# A nanobody interface on a Rieske domain protein

The target was a Rieske 2Fe-2S domain-containing protein from a Candidatus Dormibacteraeota bacterium.

Target sequence: MADFVPVCKVDEVPPGTGKVVDADGVEIAVFNAGGVFHALENSCPSGGSIGEGRLRGEVVTCPLDGETYDVRTGISPISDAIFVRHFDVKVNSSGTLLVRLEPTEDEDDTI

Starting nanobody sequence: QVQLQESGGGLVQAGGSLRLSCAASGNIFHESGFGWYRQAPGKEREFVAAIYEADVIFYADSVKGRFTISRDNAKNTVYLQMNSLKPEDTAVYYCASLLRDYWGQGTQVTVSS

This is the structural model for those sequences.
Amino acid sequence: MADFVPVCKVDEVPPGTGKVVDADGVEIAVFNAGGVFHALENSCPSGGSIGEGRLRGEVVTCPLDGETYDVRTGISPISDAIFVRHFDVKVNSSGTLLVRLEPTEDEDDTI
Amino acid sequence: QVQLQESGGGLVQAGGSLRLSCAASGNIFHESGFGWYRQAPGKEREFVAAIYEADVIFYADSVKGRFTISRDNAKNTVYLQMNSLKPEDTAVYYCASLLRDYWGQGTQVTVSS
């Protein structure tokens, strides 16, 4: 089981925003969607930085190509074939946001 | 099992106050942040306030300065103190766990003019 890696303080990511962070050398886009934190691989397939994209509700837009991703899953609302990696998050007692780098997208059984 | 139960809603005149409570399971209370959300008839659910373990607190702009979120760890309870209530605050208010997507059943708040 992979350990959770601290990436930032939660007050750095207000609701409705995203932030690009580093988790053990992996570039992660973290989002605060209505008070709930989510983490995606930051690089969309076109090479854009998803963490700098516009977040509307639970959907973020890659700023380079305009492709959209559900931050809860990493999967595009338009097509299951369009996705980025999604990572588990948690907040600890010190107000630190942590990300687990264990891949979850390779499992066939999702919701 | 994880359970969230809201209480404290009711009818109040504009300018008045209400205090909502959200009782949570002990396990989930120590591992999660909590939020209050509201939904008026015919509208989408909107964020109201969130509190995390380190007492990091966020508010929606529409309630900032009027509402206060707090927690009592001994009682496993999150509160929303609502002051200076307006008719626009009329909605069903929901408590939610911010880590695990658990929701309460909601409590009605009605603000009359």

Residues are numbered sequentially along each chain, without an antibody numbering scheme. All structures and binding effects were computational predictions, and none was measured.

The site included Val10 and Asp11 in a target helix, Val36 and Phe37 in a strand, and several loops. From the binder's framework, Tyr37 packed against target Gly34 and hydrogen-bonded to its backbone, while Phe47 covered target Pro15, Gly34 and Gly35. The binding loops CDR2 and CDR3 supplied the other contacts. Each trial altered the working design, meaning the best design up to that point.

## CDR2 across the helix and strand

Trial 1 combined Glu53Tyr and Val56Pro, and predicted binding was weaker than that of the starting design. Binder Glu53 had grazed target Ser93, and Val56 had rested on target Val10. The variant could not be placed confidently. Proline may have distorted the backbone, or tyrosine may have been too bulky.

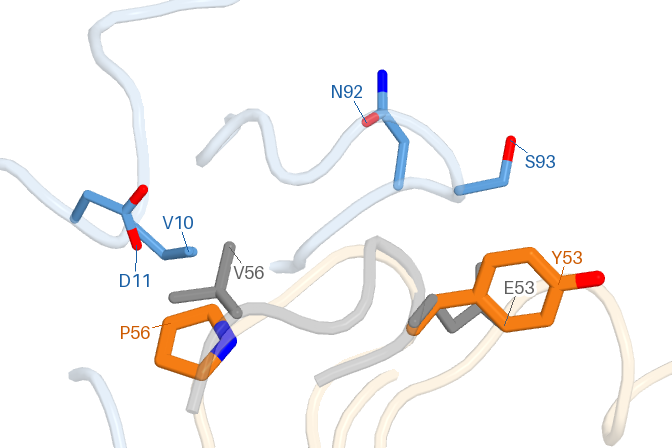
Glu53Tyr and Val56Pro near target Val10 and Ser93, with old side chains gray, new ones orange and target residues blue. In every panel, a dashed line is a polar contact in that particular model; the text counts only contacts that most of the models share.

Trial 2 made Phe58Val, and predicted affinity worsened. The binder's ring had spanned target Val10, Asp11 and Pro15, and without it no reliable pose emerged. Valine, although hydrophobic, was probably too small to cover that patch.

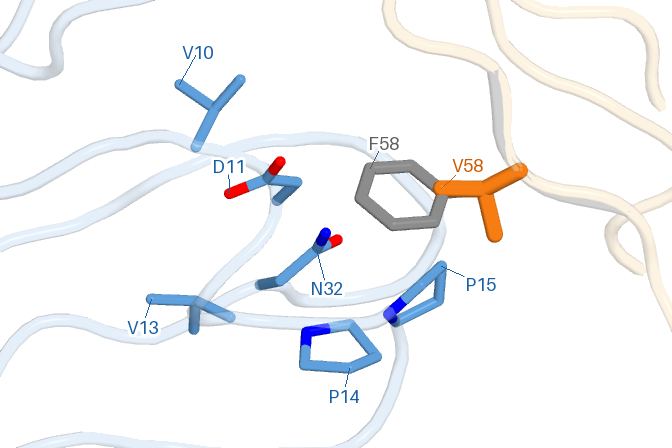
Phe58Val, overlaid on the earlier pose, near target Val10, Asp11 and Pro15.

In trial 3, Tyr52Leu with Val56Lys impaired modelled binding. Binder Tyr52 had hydrogen-bonded to the backbone of target Gly35 and leaned on Phe37. Leucine's side chain cannot form that bond, and lysine brought a charge to the position facing target Val10. Either could explain why the variant found no convincing placement.

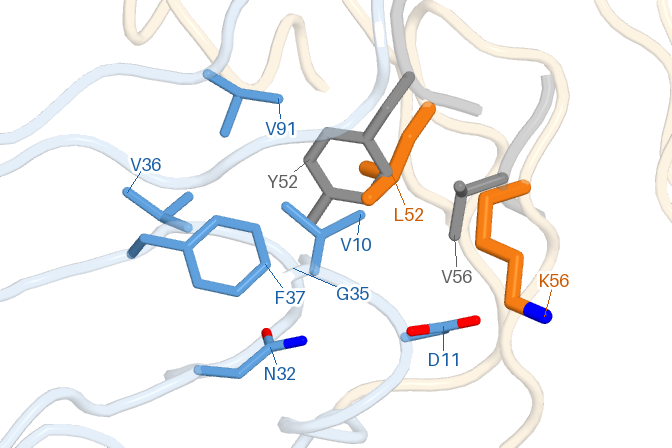
Tyr52Leu and Val56Lys near target Val10, Gly35 and Phe37.

Trial 4 paired Tyr52Thr with Glu53Gln, which the prediction placed below the working design. The pose was uncertain. Threonine kept a hydroxyl but probably lacked the reach to meet target Gly35 and Phe37, though the glutamine may also have mattered.

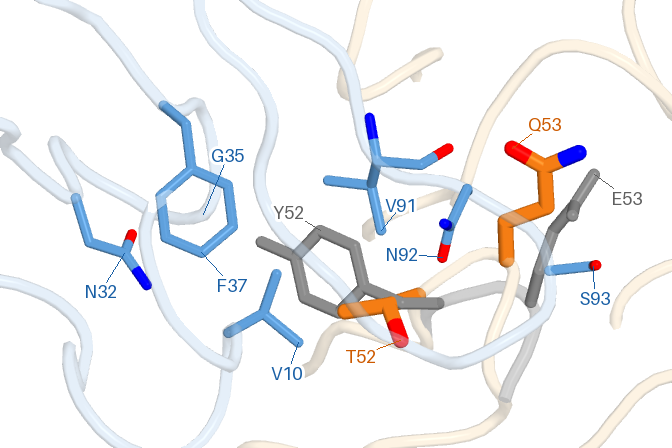
Tyr52Thr and Glu53Gln, overlaid on the earlier pose, near target Gly35, Phe37 and Ser93.

## The CDR2 turn and the target's serine loop

With Glu53Pro and Ala54Asn in trial 5, the binder was predicted to associate more readily, and both substitutions entered the working design. Pro53 packed against target Ser93, which glutamate had only brushed. Asn54 kept alanine's contact with target Ser94 and also reached Gly95, while binder Leu98 lost its contact with target Val36. A stiffer turn and a longer polar side chain plausibly fitted this region better, but neither could be credited alone.

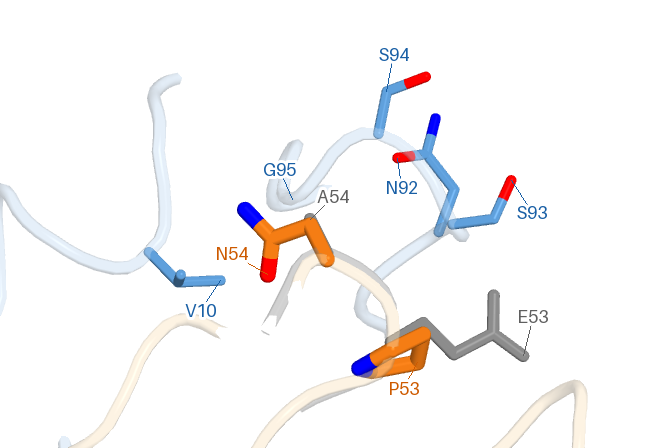
Glu53Pro and Ala54Asn near target Ser93, Ser94 and Gly95.

After Pro53Ser in trial 6, the binder showed a predicted loss in affinity. Proline had lain against target Ser93, whereas the serine variant had no dependable pose. Proline's ring may have offered backbone restraint and packing surface that serine lacked.

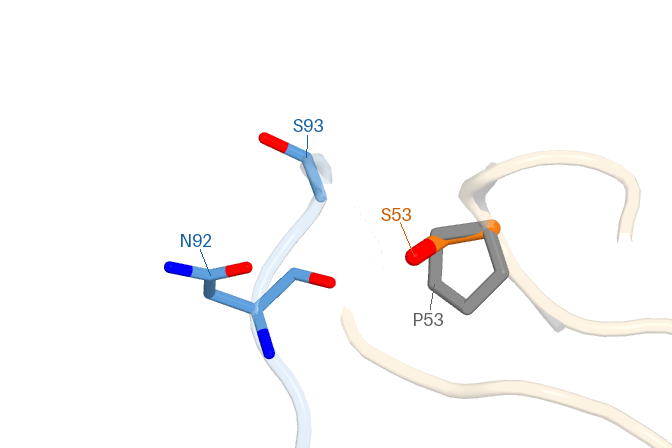
Pro53Ser, overlaid on the earlier pose, near target Asn92 and Ser93.

## The periphery and the helix-side patch

Trial 7 assessed Leu99Ser, whose computed binding was stronger than that of the working design, and it was carried forward. Neither residue at this CDR3 position touched the target consistently, so the contacts did not explain the gain.

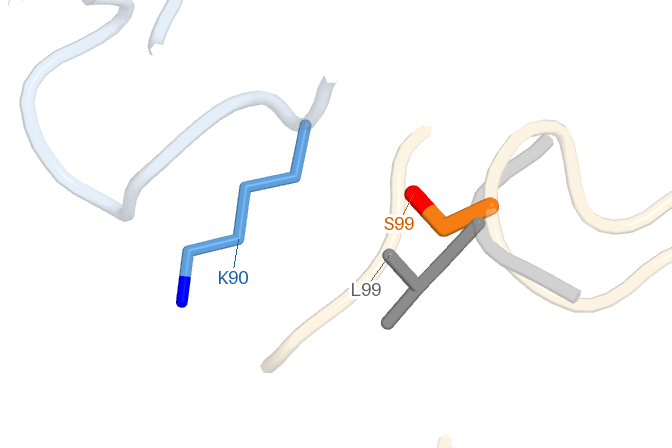
Leu99Ser with target Lys90.

Trial 8 introduced Pro53Lys and Phe58Asn, and predicted affinity worsened sharply. In the working design, Pro53 now only skimmed target Val91, Asn92 and Ser93, while Phe58 lay on target Pro14 and Pro15. The variant could not be positioned reliably. Aromatic rings pack well against prolines, so a small polar amide was probably a poor replacement, although the lysine may have shared the blame.

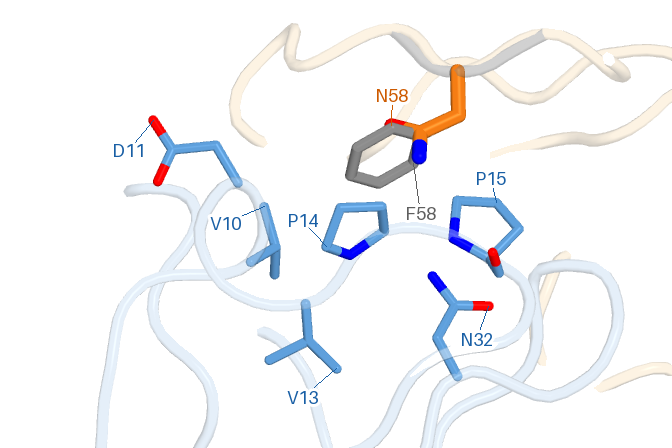
Phe58Asn, overlaid on the earlier pose, near target Pro14 and Pro15.

In trial 9, Glu31Asp with Val56Thr improved modelled binding, and both were kept. Binder position 31 made no persistent target contact before or after. Thr56 sat against target Val10 and Asp11, just as valine had by then. Threonine preserves valine's branched shape and adds a hydroxyl, which may have suited this partly hydrophobic, partly charged patch, but its effect was not isolated.

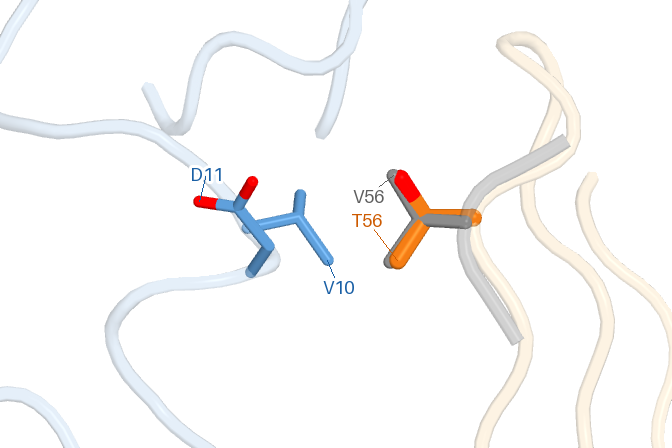
Val56Thr beside target Val10 and Asp11.

Trial 10 tested Thr56Ser, which the prediction put far below the working design. Serine formed a hydrogen bond to target Asp11 but gave up threonine's packing on Val10 and Asp11. The two side chains differ by one methyl group, so the packing it provided was apparently worth more than the new bond.

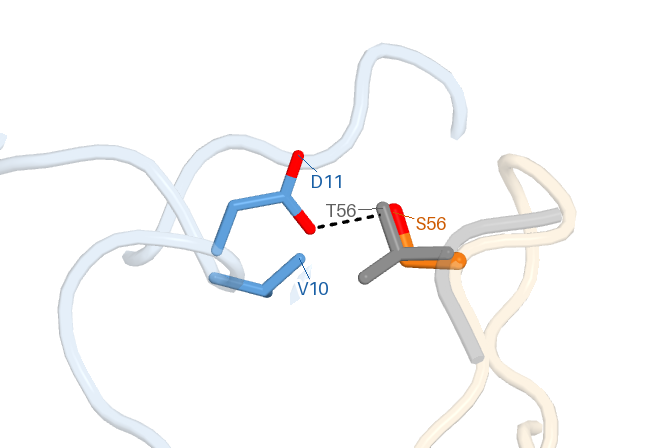
Thr56Ser beside target Val10 and Asp11.

## CDR1 and the contacts around the target's glycine loop

With Ser32Asp and Arg100Tyr in trial 11, the binder was predicted to associate far less readily. Neither position held a steady target contact in either design. Elsewhere, binder Tyr52 gained packing on target Val91, and binder Phe58 gained target Phe37 but lost Pro14. The harm therefore seemed indirect.

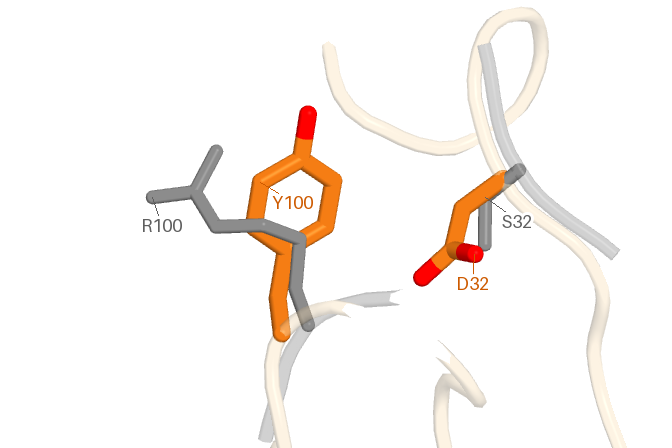
Ser32Asp and Arg100Tyr, with no target residue close enough to draw.

After Phe58Leu and Leu98Lys in trial 12, the binder showed a large predicted loss in affinity. Phe58 had covered target Pro14 and Pro15, and Leu98 had by then settled against target Gly35. No trustworthy pose remained. The result fitted a need for a ring at position 58, though the new charge at 98 could also have contributed.

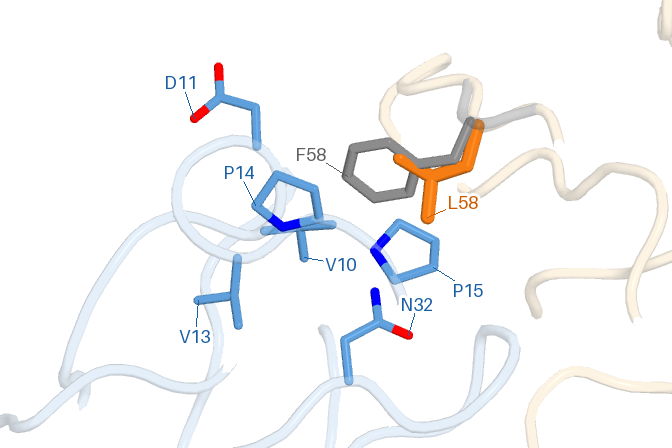
Phe58Leu, overlaid on the earlier pose, near target Pro14 and Pro15.

Trial 13 assessed Ser32Asp alone, and computed binding was far weaker than that of the working design. The position still made no lasting target contact, but binder Leu98 lost its packing on target Gly35. Aspartate may have disturbed the neighbouring binder loops. It was sufficient for a large loss, which left the effect of Arg100Tyr unknown.

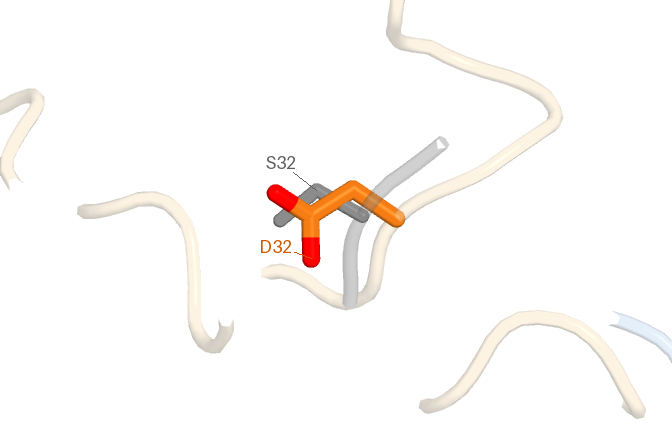
Ser32Asp, with no target residue near enough to show.

Trial 14 made Tyr52Ser and Asn54Glu, and predicted affinity fell steeply. Tyr52 had engaged target Gly35 and Phe37, and Asn54 had met target Ser94 and Gly95. The variant's placement was unresolved. Serine was probably too short to stand in for tyrosine, and glutamate added negative charge against a target that is acidic overall.

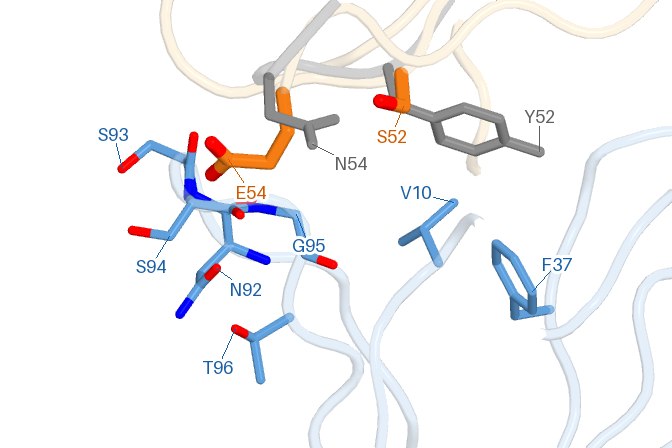
Tyr52Ser and Asn54Glu, overlaid on the earlier pose, near target Phe37, Ser94 and Gly95.

In trial 15, Tyr52Met with Leu98Ser greatly impaired modelled binding. Both original residues had contacted target Gly35, tyrosine by a hydrogen bond and leucine by packing, and the variant had no clear binding mode. Methionine lacks both hydroxyl and ring, and serine offers little nonpolar surface, so either may have loosened the hold on this loop.

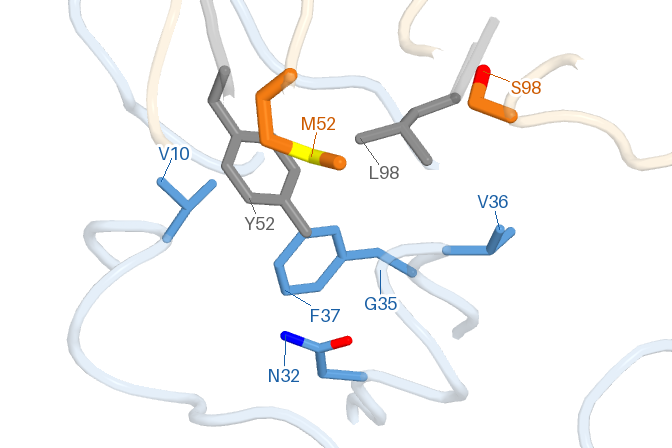
Tyr52Met and Leu98Ser near target Gly35, Val36 and Phe37.

Trial 16 tested Phe34Tyr, which was predicted to rank far below the working design. Neither ring at this binder position made steady contact with the target, so the interface offered no explanation. The added hydroxyl may have upset packing within the nanobody.

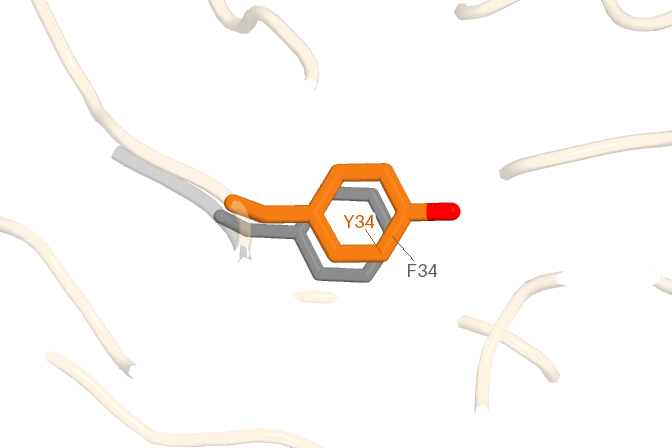
Phe34Tyr, with no target residue close enough to appear.

With Asn54Leu and Leu98Ser in trial 17, the binder was expected to associate much less readily. Leu54 only grazed target Ser94, where asparagine had packed on Ser94 and Gly95. Position 98 exchanged packing on target Gly35 for a hydrogen bond to the Val91 backbone, and the pose shifted. Binder Asp31 now met target Lys90, binder Ser32 bonded backbone to backbone with target Val91, and binder Tyr37 touched target Val36. However, Tyr37 lost its bond to target Gly34, Phe47 left target Pro15, and Thr56 left target Asp11. The new contacts apparently did not repay those losses.

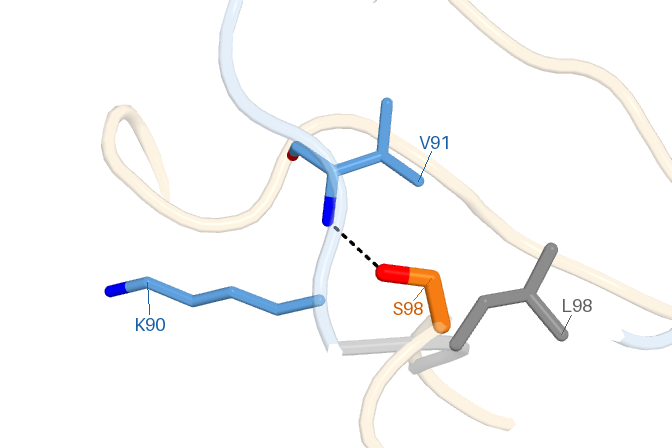
Leu98Ser near target Lys90 and Val91, with the old binder overlaid on the new pose.

## The interface as a whole

The best design came from trial 9 and carried Glu31Asp, Glu53Pro, Ala54Asn, Val56Thr and Leu99Ser. Its predicted binding was far better than that of the starting nanobody, and its interface was modelled with moderate confidence.

Final sequence: QVQLQESGGGLVQAGGSLRLSCAASGNIFHDSGFGWYRQAPGKEREFVAAIYPNDTIFYADSVKGRFTISRDNAKNTVYLQMNSLKPEDTAVYYCASLSRDYWGQGTQVTVSS

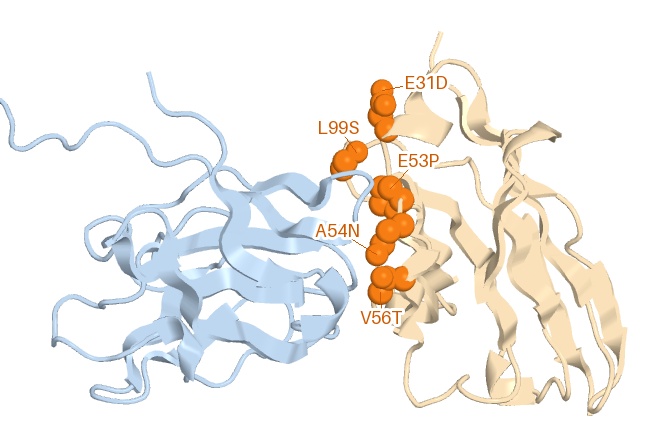
The final complex, with the target pale blue, the binder pale orange and the substituted side chains as orange spheres.

Against this target, the predictions favored an aromatic core: Tyr52 to bond with the target's Gly35 backbone and pack on Phe37, and Phe58 to cover target Pro14 and Pro15. Every variant that replaced either fared worse, although Tyr52 was never changed alone. Framework Tyr37 and Phe47 held the target's glycine loop and were never varied.

Around that core, the predictions favored a small branched residue, Thr56, against target Val10 and Asp11, and the pair Pro53 and Asn54 against target Val91, Ser94 and Gly95. They also preferred serine at 99 and, on the evidence of paired substitutions, hydrophobic Leu98 against target Gly35. They argued against shrinking the aromatic side chains, trading packing for a hydrogen bond at 56, and introducing Ser32Asp or Phe34Tyr, both costly despite making no steady contact with the target.